The starting design is an 83-residue helical minibinder that rests its first and third helices against a DUF488 domain-containing protein from Planctomycetota.

Target: MSVGIKTKSIYDEGTPGEGFRLLVMRRWPRGIRKTRIDEWDRDLSPSLGLLNDWIKKKIHFKEFKKRYVNEMRGSLQRQKIQLLAERAEKETIILLCHEEEDTYCHRKMLKELIDKCR

Starting binder: SQARRDKEAYYDFAMELNEILAEAERAGERMSPEEVRRRLMRLVRRYLRRLRHNEERRLQVIELFRDDFEDYLERRRRRRRRQ

Here is the predicted structure of the unmutated complex.
Amino acid sequence: MSVGIKTKSIYDEGTPGEGFRLLVMRRWPRGIRKTRIDEWDRDLSPSLGLLNDWIKKKIHFKEFKKRYVNEMRGSLQRQKIQLLAERAEKETIILLCHEEEDTYCHRKMLKELIDKCR
Amino acid sequence: SQARRDKEAYYDFAMELNEILAEAERAGERMSPEEVRRRLMRLVRRYLRRLRHNEERRLQVIELFRDDFEDYLERRRRRRRRQ
């Protein structure tokens, strides 16, 4: 019913008509069929280098968040975020990645960035 | 539409790429990196042919292959060091 940006795990059960499903992962998630998403945008996911540093525990979450937000300041990323902000005024957009919870996932940070453009 | 078919082909590529890499991970030392690369290159060539008129999607196929193969090599190298 409400329009705007929502976040969800790609592994959580989907609901028909829930919204436009935008996958924001670097790699295609294991076991997921293409019918589970509407669009896949790797440019809005963390870079491979950032993900590797995070996965290898070379950085803490505070640094991961700082670097991800900085990556989203690229000209292409800013354009995409602005367009998503405009779309979110008229439809529900669901940001998907593999993490079960939002707390340590870039999808929450991306939602915040899009919401700031509104 | 052709744009929708091209998008779906790219997603099919990503799914098949995962299947090959998952098989390679399960095989470990029984499958060399050279054989993995060969299988991935066969897949890349097939999808570049399917996407012959869509330059943007062709570049996405190439980029995804490069990223995922590099990631596979890194994971393989770390696994061998732990042994």
């Amino acid at each position: 019913m409400s329009v705007g940006i929502k976040t969800k795990s790609i592994y959580d059960e989907g609901t028909p008509g829930e919204g436009f499903r935008l996958l924001v992962m670097r790699r295609w998630p294991r076991g997921i069929r293409k019918t589970r998403i509407d669009e896949w945008d790797r440019d809005l996911s963390p870079s491979l280098g950032l993900l590797n540093d995070w996965i290898k525990k070379k950085i803490h979450f505070k640094e991961f968040k700082k670097r991800y937000v900085n990556e989203m300041r690229g000209s292409l990323q800013r354009q995409k975020i602005q367009l998503l902000a405009e779309r979110a005024e008229k439809e529900t957009i669901i940001l998907l990645c593999h993490e079960e919870e939002d707390t340590y996932c870039h999808r929450k940070m991306l939602k915040e960035l899009i919401d700031k453009c509104r | 539409s052709q744009a929708r078919r091209d998008k779906e082909a790219y997603y099919d590529f990503a799914m098949e790429l995962n299947e090959i890499l998952a098989e390679a991970e399960r095989a470990g030392e029984r499958m060399s990196p050279e054989e993995v690369r060969r299988r991935l290159m066969r897949l890349v060539r097939r999808y570049l042919r399917r996407l012959r008129h869509n330059e943007e999607r062709r570049l996405q196929v190439i980029e995804l292959f490069r990223d995922d193969f590099e990631d596979y090599l890194e994971r393989r190298r770390r696994r061998r060091r732990r042994q």

Helix 1 sets Y10, Y11, A14 and M15 against the surface around the target's W28 and W40, and helix 3 presents acidic side chains to the target's R26, R27, R42 and K56. All structures and outcomes here are computed, not measured. Each step edits the working design, the best binder so far, and edited residues are always the binder's.

Step 1 makes E8D, Y11M and N18D. E8 touches target K34, Y11 nestles among target W28, K34, I37, E39 and W40, and N18 hydrogen-bonds to the target's W28 backbone. My prediction is that these edits greatly weaken binding. M11 loses W40, D18 loses its hydrogen bond and D8 only grazes K34. Methionine may be a poor substitute for a broad ring.

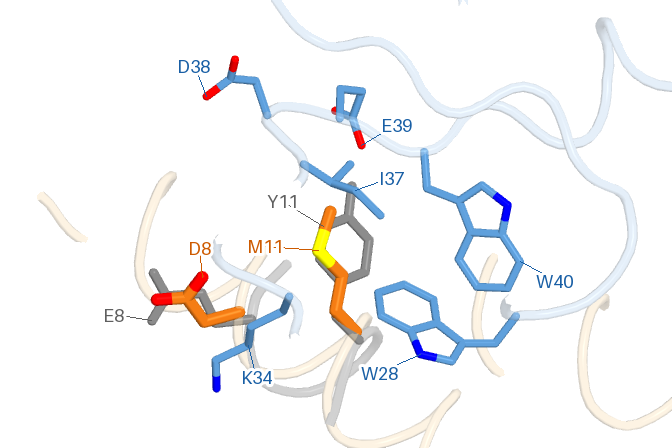
Y11M and E8D near target W28, K34 and W40, with old side chains gray, new ones orange and target residues blue. Here and below, any dashes link polar atoms that lie close in one sampled model; the text counts only contacts that most of the models share.

Step 2 makes E8Y, D67N and R78H. E8 touches target K34, D67 forms salt bridges with target R26 and R42, and R78 lies against target K56. According to the prediction, the binder becomes much worse at holding the target. Y8 keeps K34, H78 drifts free, and neutral N67 gives up both bridges, a likely cost between two arginines.

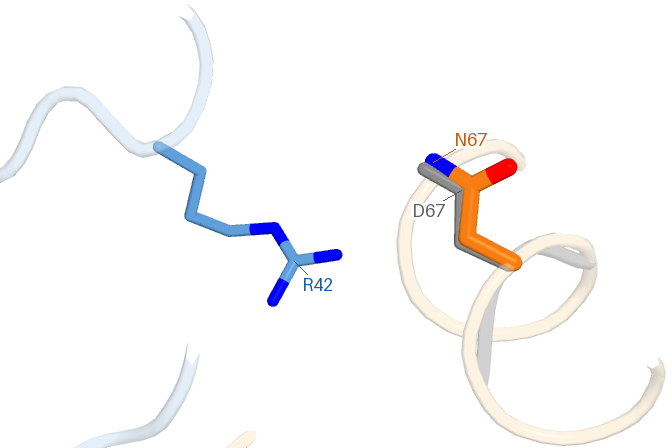
D67N beside target R42, with the old binder laid onto the new pose.

Step 3 makes K7R, D71R and R78K. K7 bonds to the target's D38 backbone and E39 side chain, D71 pairs with target R27, and R78 meets target K56. The model suggests a less potent binder. R7 only brushes D38, K78 loses contact, and R71 puts a positive charge against R27, probably trading attraction for repulsion.

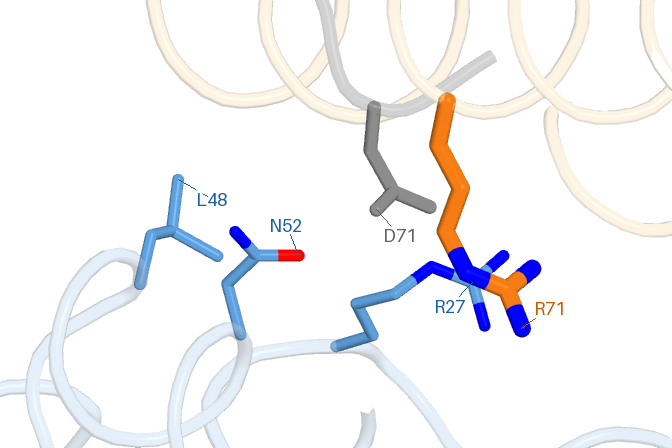
D71R among target R27, L48 and N52.

Step 4 makes E63D and D67L. E63 grazes target R42, while D67 bridges target R26 and R42. If tested, this variant is expected to come out behind the working design. D63 gains a bridge to R42, and L67 leans on target R26 and L48, apparently too little to replace a carboxylate serving two arginines.

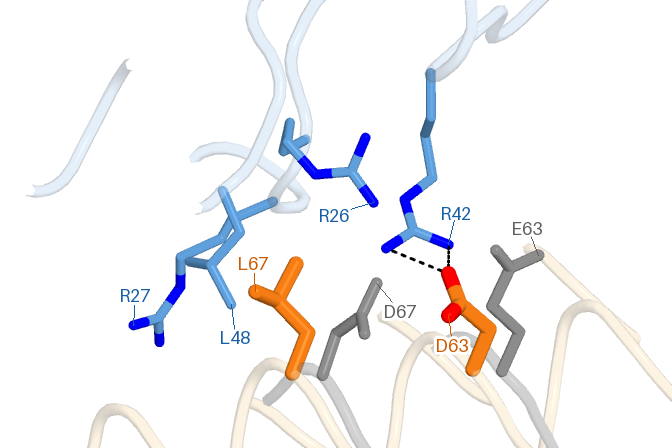
D67L and E63D near target R26, R42 and L48.

Step 5 makes E8D, Y11F and E63D. E8 touches target K34, E63 grazes target R42, and Y11 fills its niche while hydrogen-bonding to the target's W40 backbone. The change is predicted to enhance affinity, and all three edits carry forward. F11 keeps all the ring's neighbors without that bond, so the hydroxyl seems dispensable. D8 and D63 touch only lightly, and binder R57 replaces K7 as the partner of target E39. These contacts do not clearly explain the gain.

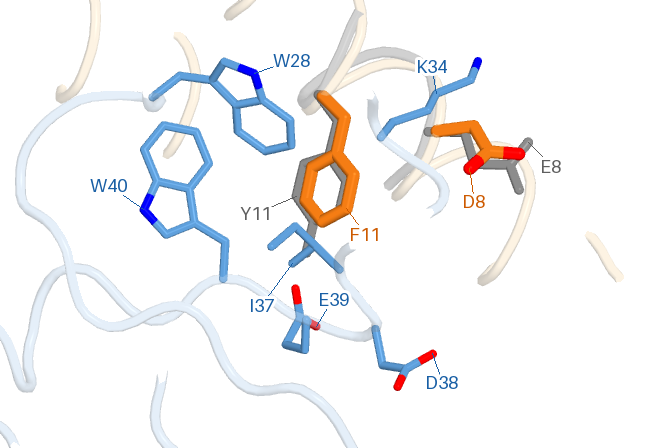
Y11F and E8D beside target W28, K34, I37 and W40.

Step 6 makes Y10D, N18F and L64W. Y10 and L64 both rest on target W40, L64 also meets target R42, and N18 bonds to the target's W28 backbone. My prediction is far weaker binding. The model cannot place this binder reliably. Losing a ring and a hydrogen bond while adding bulk at 64 could all contribute.

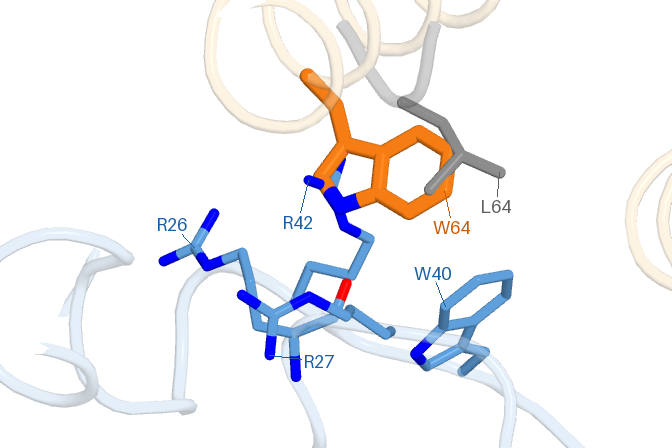
L64W near target W40 and R42, with the variant laid onto the earlier pose.

Step 7 makes Y10L, Q60E and D67R. Y10 covers target W40, Q60 skims target R42, and D67 bridges target R26 and R42. According to the prediction, the binder holds the target far less well. No dependable binding arrangement emerges. An arginine facing two target arginines is a plausible culprit, though Y10's ring is also gone.

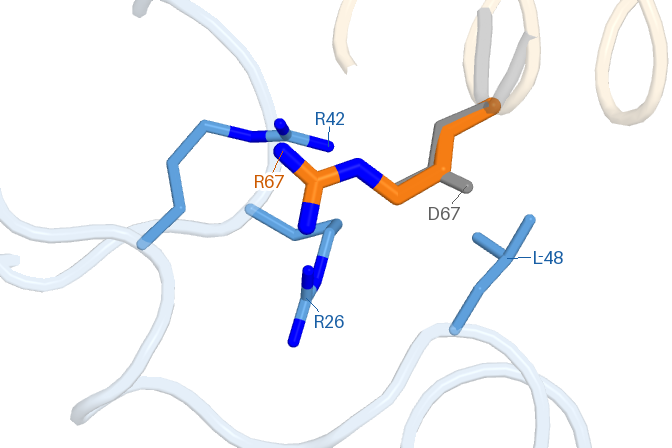
D67R near target R26 and R42, with the variant laid onto the earlier pose.

Step 8 makes Y10E, F11L and R78Y. Y10 lies on target W40, F11 sits in the niche between target W28 and W40, and R78 meets target K56. The edits may render the binder much less potent, the model suggests. E10 hardly reaches W40, L11 loses target E39, and Y78 finds no lasting partner. Removing both rings probably thins the nonpolar center of the interface.

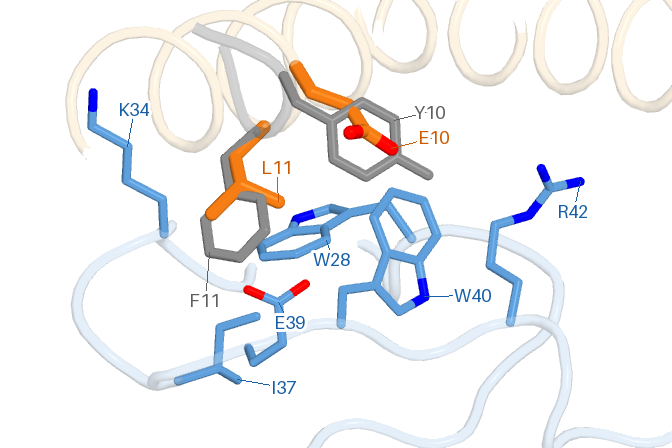
F11L and Y10E around target W28, E39 and W40.

Step 9 makes Y10D and M15Y, at residues that touch target W40 and W28 respectively. If tested, the pair is expected to fall far behind the working design. Its placement is uncertain. A short, charged aspartate would cover tryptophan poorly, and the larger Y15 may also fit badly.

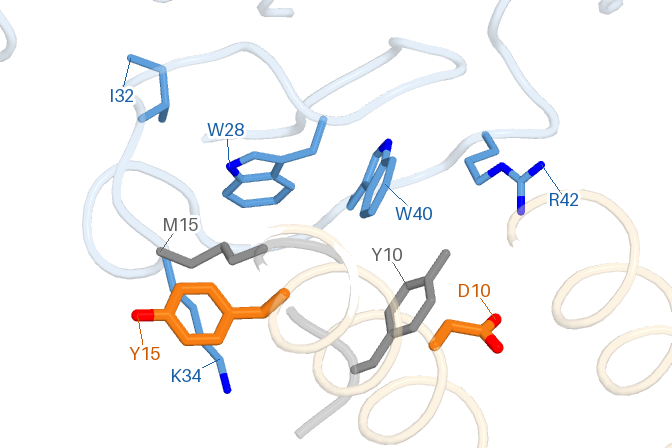
M15Y and Y10D near target W28, K34 and W40.

Step 10 makes Y10Q, L64Y and R78W. Y10 touches target W40, L64 target W40 and R42, and R78 target K56. The change is predicted to reduce affinity sharply. Y64 and W78 keep those partners, but Q10 lets go of W40 and binder A14 slips off target W28. This again suggests a need for the ring at 10.

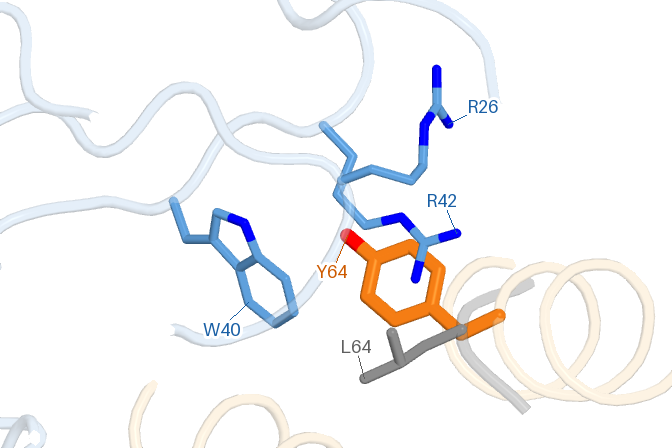
L64Y beside target R26, W40 and R42.

Step 11 makes F11L, E74K and R78W. F11 occupies the target's W28 and W40 niche, E74 pairs with target K56, and R78 lies beside that lysine. My prediction is weaker binding. Neither K74 nor W78 holds the target, and L11 loses target E39. A lost salt bridge and a less filled niche may share the blame.

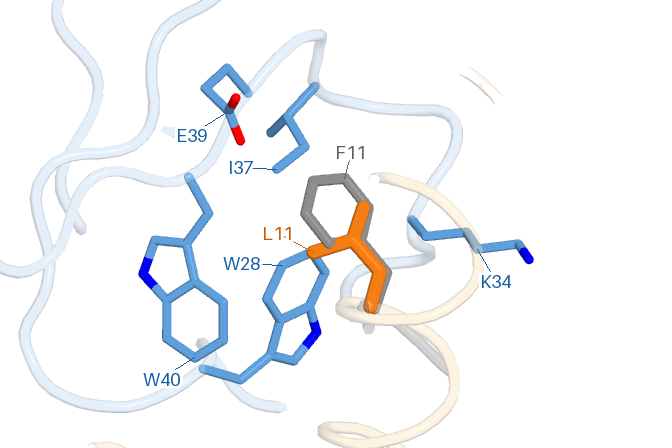
F11L among target W28, I37, E39 and W40.

Step 12 makes K7F, F11L and L64P. K7 bonds to the target's D38 backbone, and F11 and L64 both contact target W40. According to the prediction, the binder's hold becomes far worse. The model settles on no trustworthy complex. Phenylalanine cannot supply K7's hydrogen bond, and proline may distort helix 3.

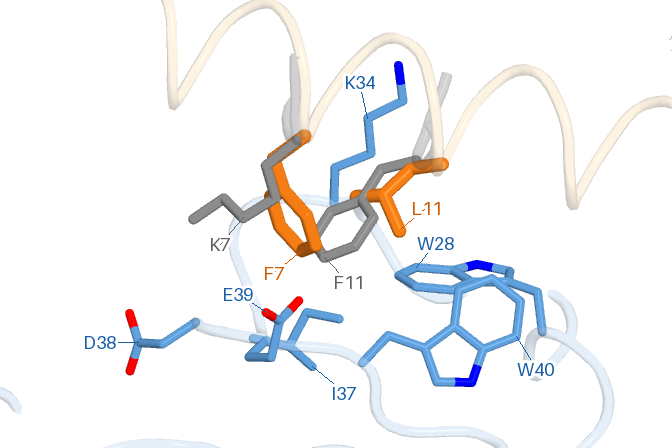
F11L and K7F near target W28, D38 and W40.

Step 13 makes M15I, D63E and L64P. M15 rests on target W28, D63 skims target R42, and L64 touches target W40 and R42. The model suggests a far less potent binder. I15 keeps W28, but P64 loses W40 and E63 approaches the like-charged target D43. Lost packing, helix strain and repulsion are all possible causes.

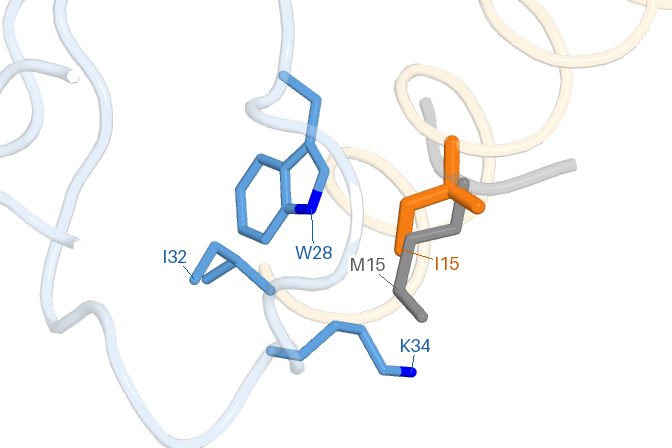
M15I beside target W28, I32 and K34.

Step 14 makes A14L, D63E and R78Q. A14 tucks against target W28 and W40, D63 skims target R42, and R78 meets target K56. If tested, the variant is expected to trail the working design badly. With no reliable complex to inspect, I can only suspect that leucine crowds the two tryptophans.

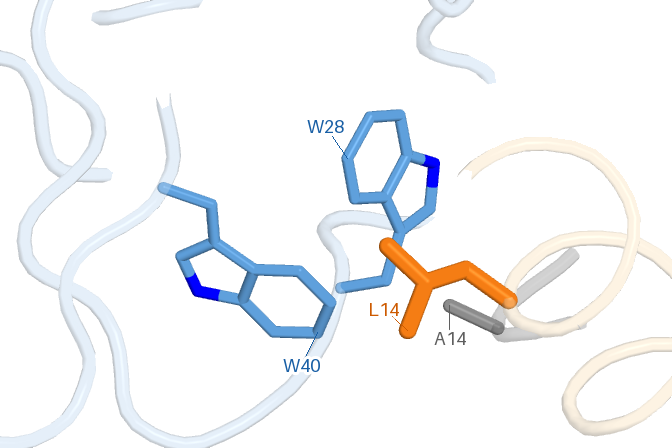
A14L near target W28 and W40, with the variant laid onto the earlier pose.

Step 15 makes F11Q, D63Y and E74W. F11 fills the target's W28 and W40 niche, D63 skims target R42, and E74 pairs with target K56. The change is predicted to cut affinity heavily. The binder's position is left unresolved. Polar glutamine probably suits the niche poorly, and two acids facing basic residues are gone.

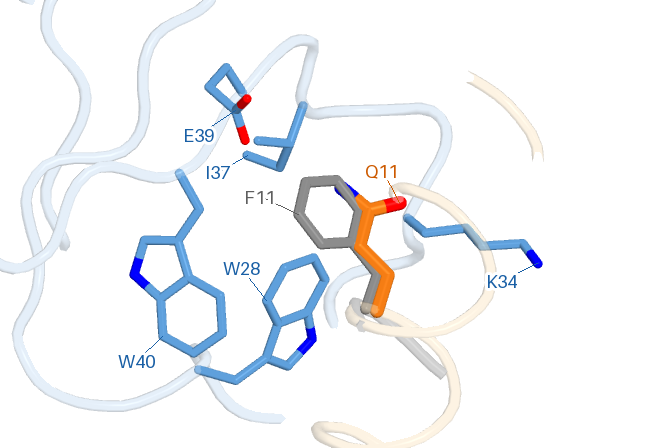
F11Q among target W28, I37 and W40, with the variant laid onto the earlier pose.

Step 16 makes K7R, A14G and R78E. K7 bonds to the target's D38 backbone, A14 touches target W28 and W40, and R78 sits against the like-charged target K56. My prediction is stronger binding, and all three edits carry forward. R7 keeps the hydrogen bond, G14 only brushes the tryptophans, and E78 forms a salt bridge with K56. Turning repulsion into attraction is an appealing explanation, but that edit is not isolated.

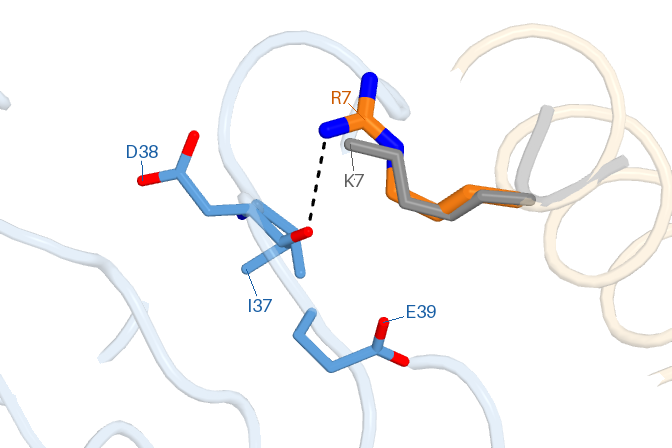
K7R beside target I37, D38 and E39.

Step 17 makes D8P, F11W and L64D. D8 touches target K34, F11 fills the target's W28 and W40 niche, and L64 meets target W40 and R42. According to the prediction, the binder holds far less well. No credible docking results. Proline may disturb helix 1, and aspartate would put charge against W40's nonpolar face.

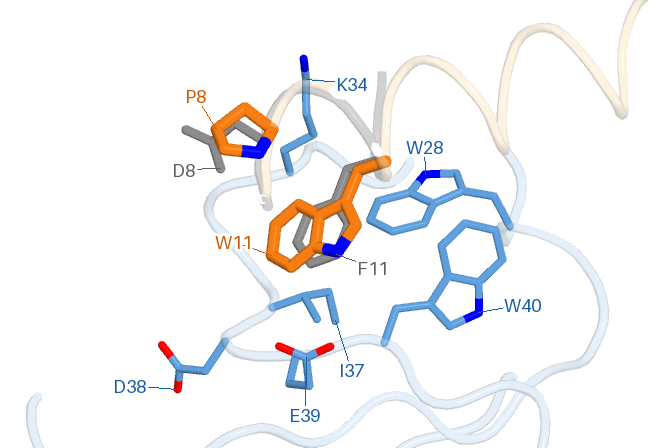
F11W and D8P near target W28, K34 and W40.

Step 18 makes H53N and D68A. H53 sits in a loop with no persistent target partner, and D68 pairs with target R27. The model suggests a more potent binder, and both edits carry forward. N53 stays clear of the target and A68 rests against R27. Binder N18 gains a hydrogen bond to R27, and binder E70 reaches target L48. The smaller alanine may let R27 settle differently, offsetting the lost bridge.

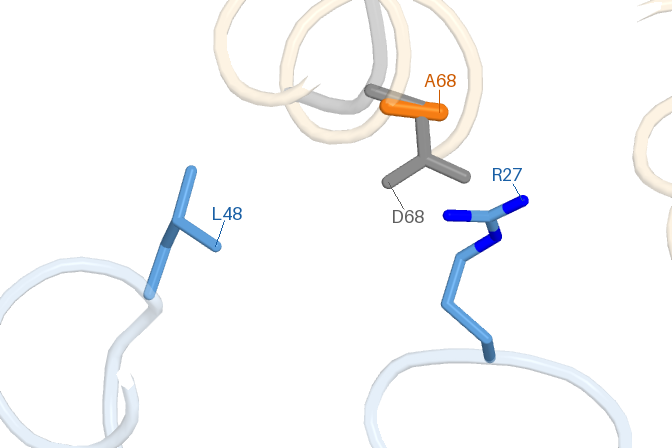
D68A near target R27 and L48.

Step 19 makes F11W, D63L and E78R. F11 fills the target's W28 and W40 niche, D63 now pairs with target R42, and E78 with target K56. If tested, the variant is expected to land far behind the working design. W11 additionally reaches target D38, but binder D8 and D12 stop resting on target K34. Both edited acids lose their bridges and R78 again faces K56, which probably adds to the cost.

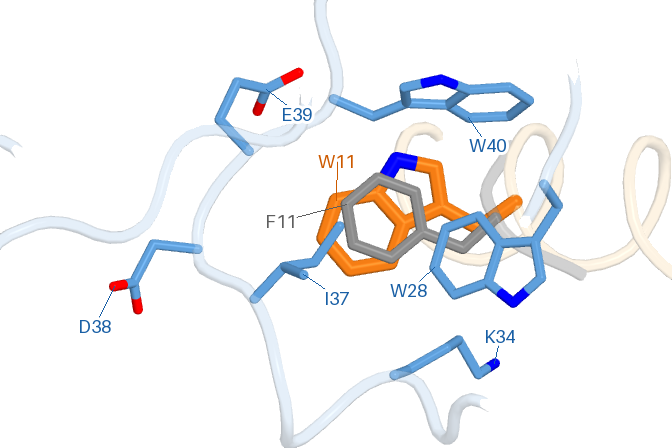
F11W among target W28, K34, D38 and W40.

The best design overall comes from step 18. It carries K7R, E8D, Y11F, A14G, H53N, E63D, D68A and R78E, has a confidently modelled interface, and is predicted to bind far better than the start.

Final binder: SQARRDRDAYFDFGMELNEILAEAERAGERMSPEEVRRRLMRLVRRYLRRLRNNEERRLQVIDLFRDAFEDYLERRRERRRRQ

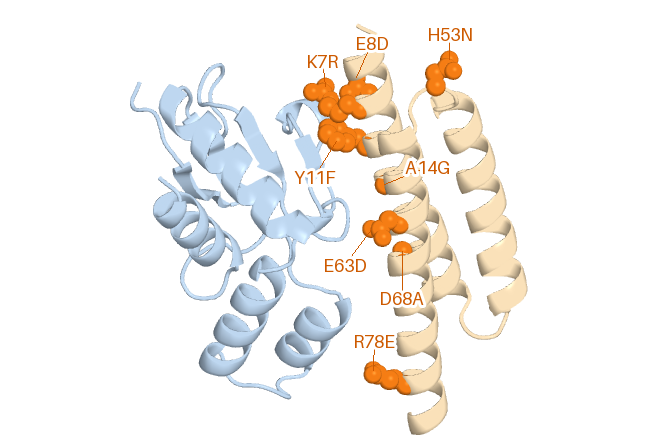
The whole final complex, with the target pale blue, the binder pale orange and side chains that differ from the start as orange spheres.

The predictions favor a nonpolar center against the target's W28 and W40: tyrosine at binder position 10, phenylalanine at 11, methionine at 15, leucine at 64 and a very small residue at 14. Hydrogen-bond donors at 7 and 18 hold the target's backbone at D38 and W28. Around this center they favor binder acids facing target bases, with D12 at K34, D63 at R42, D67 at R26 and R42, and E78 at K56. Position 68 is an exception, where alanine serves beside target R27.

The predictions argue against replacing Y10, L64 or D67, enlarging 14, putting prolines in the contacting helices, or placing positive charge at 67, 71, 74 or 78. Because every step combines edits, these preferences are inferred from patterns across variants.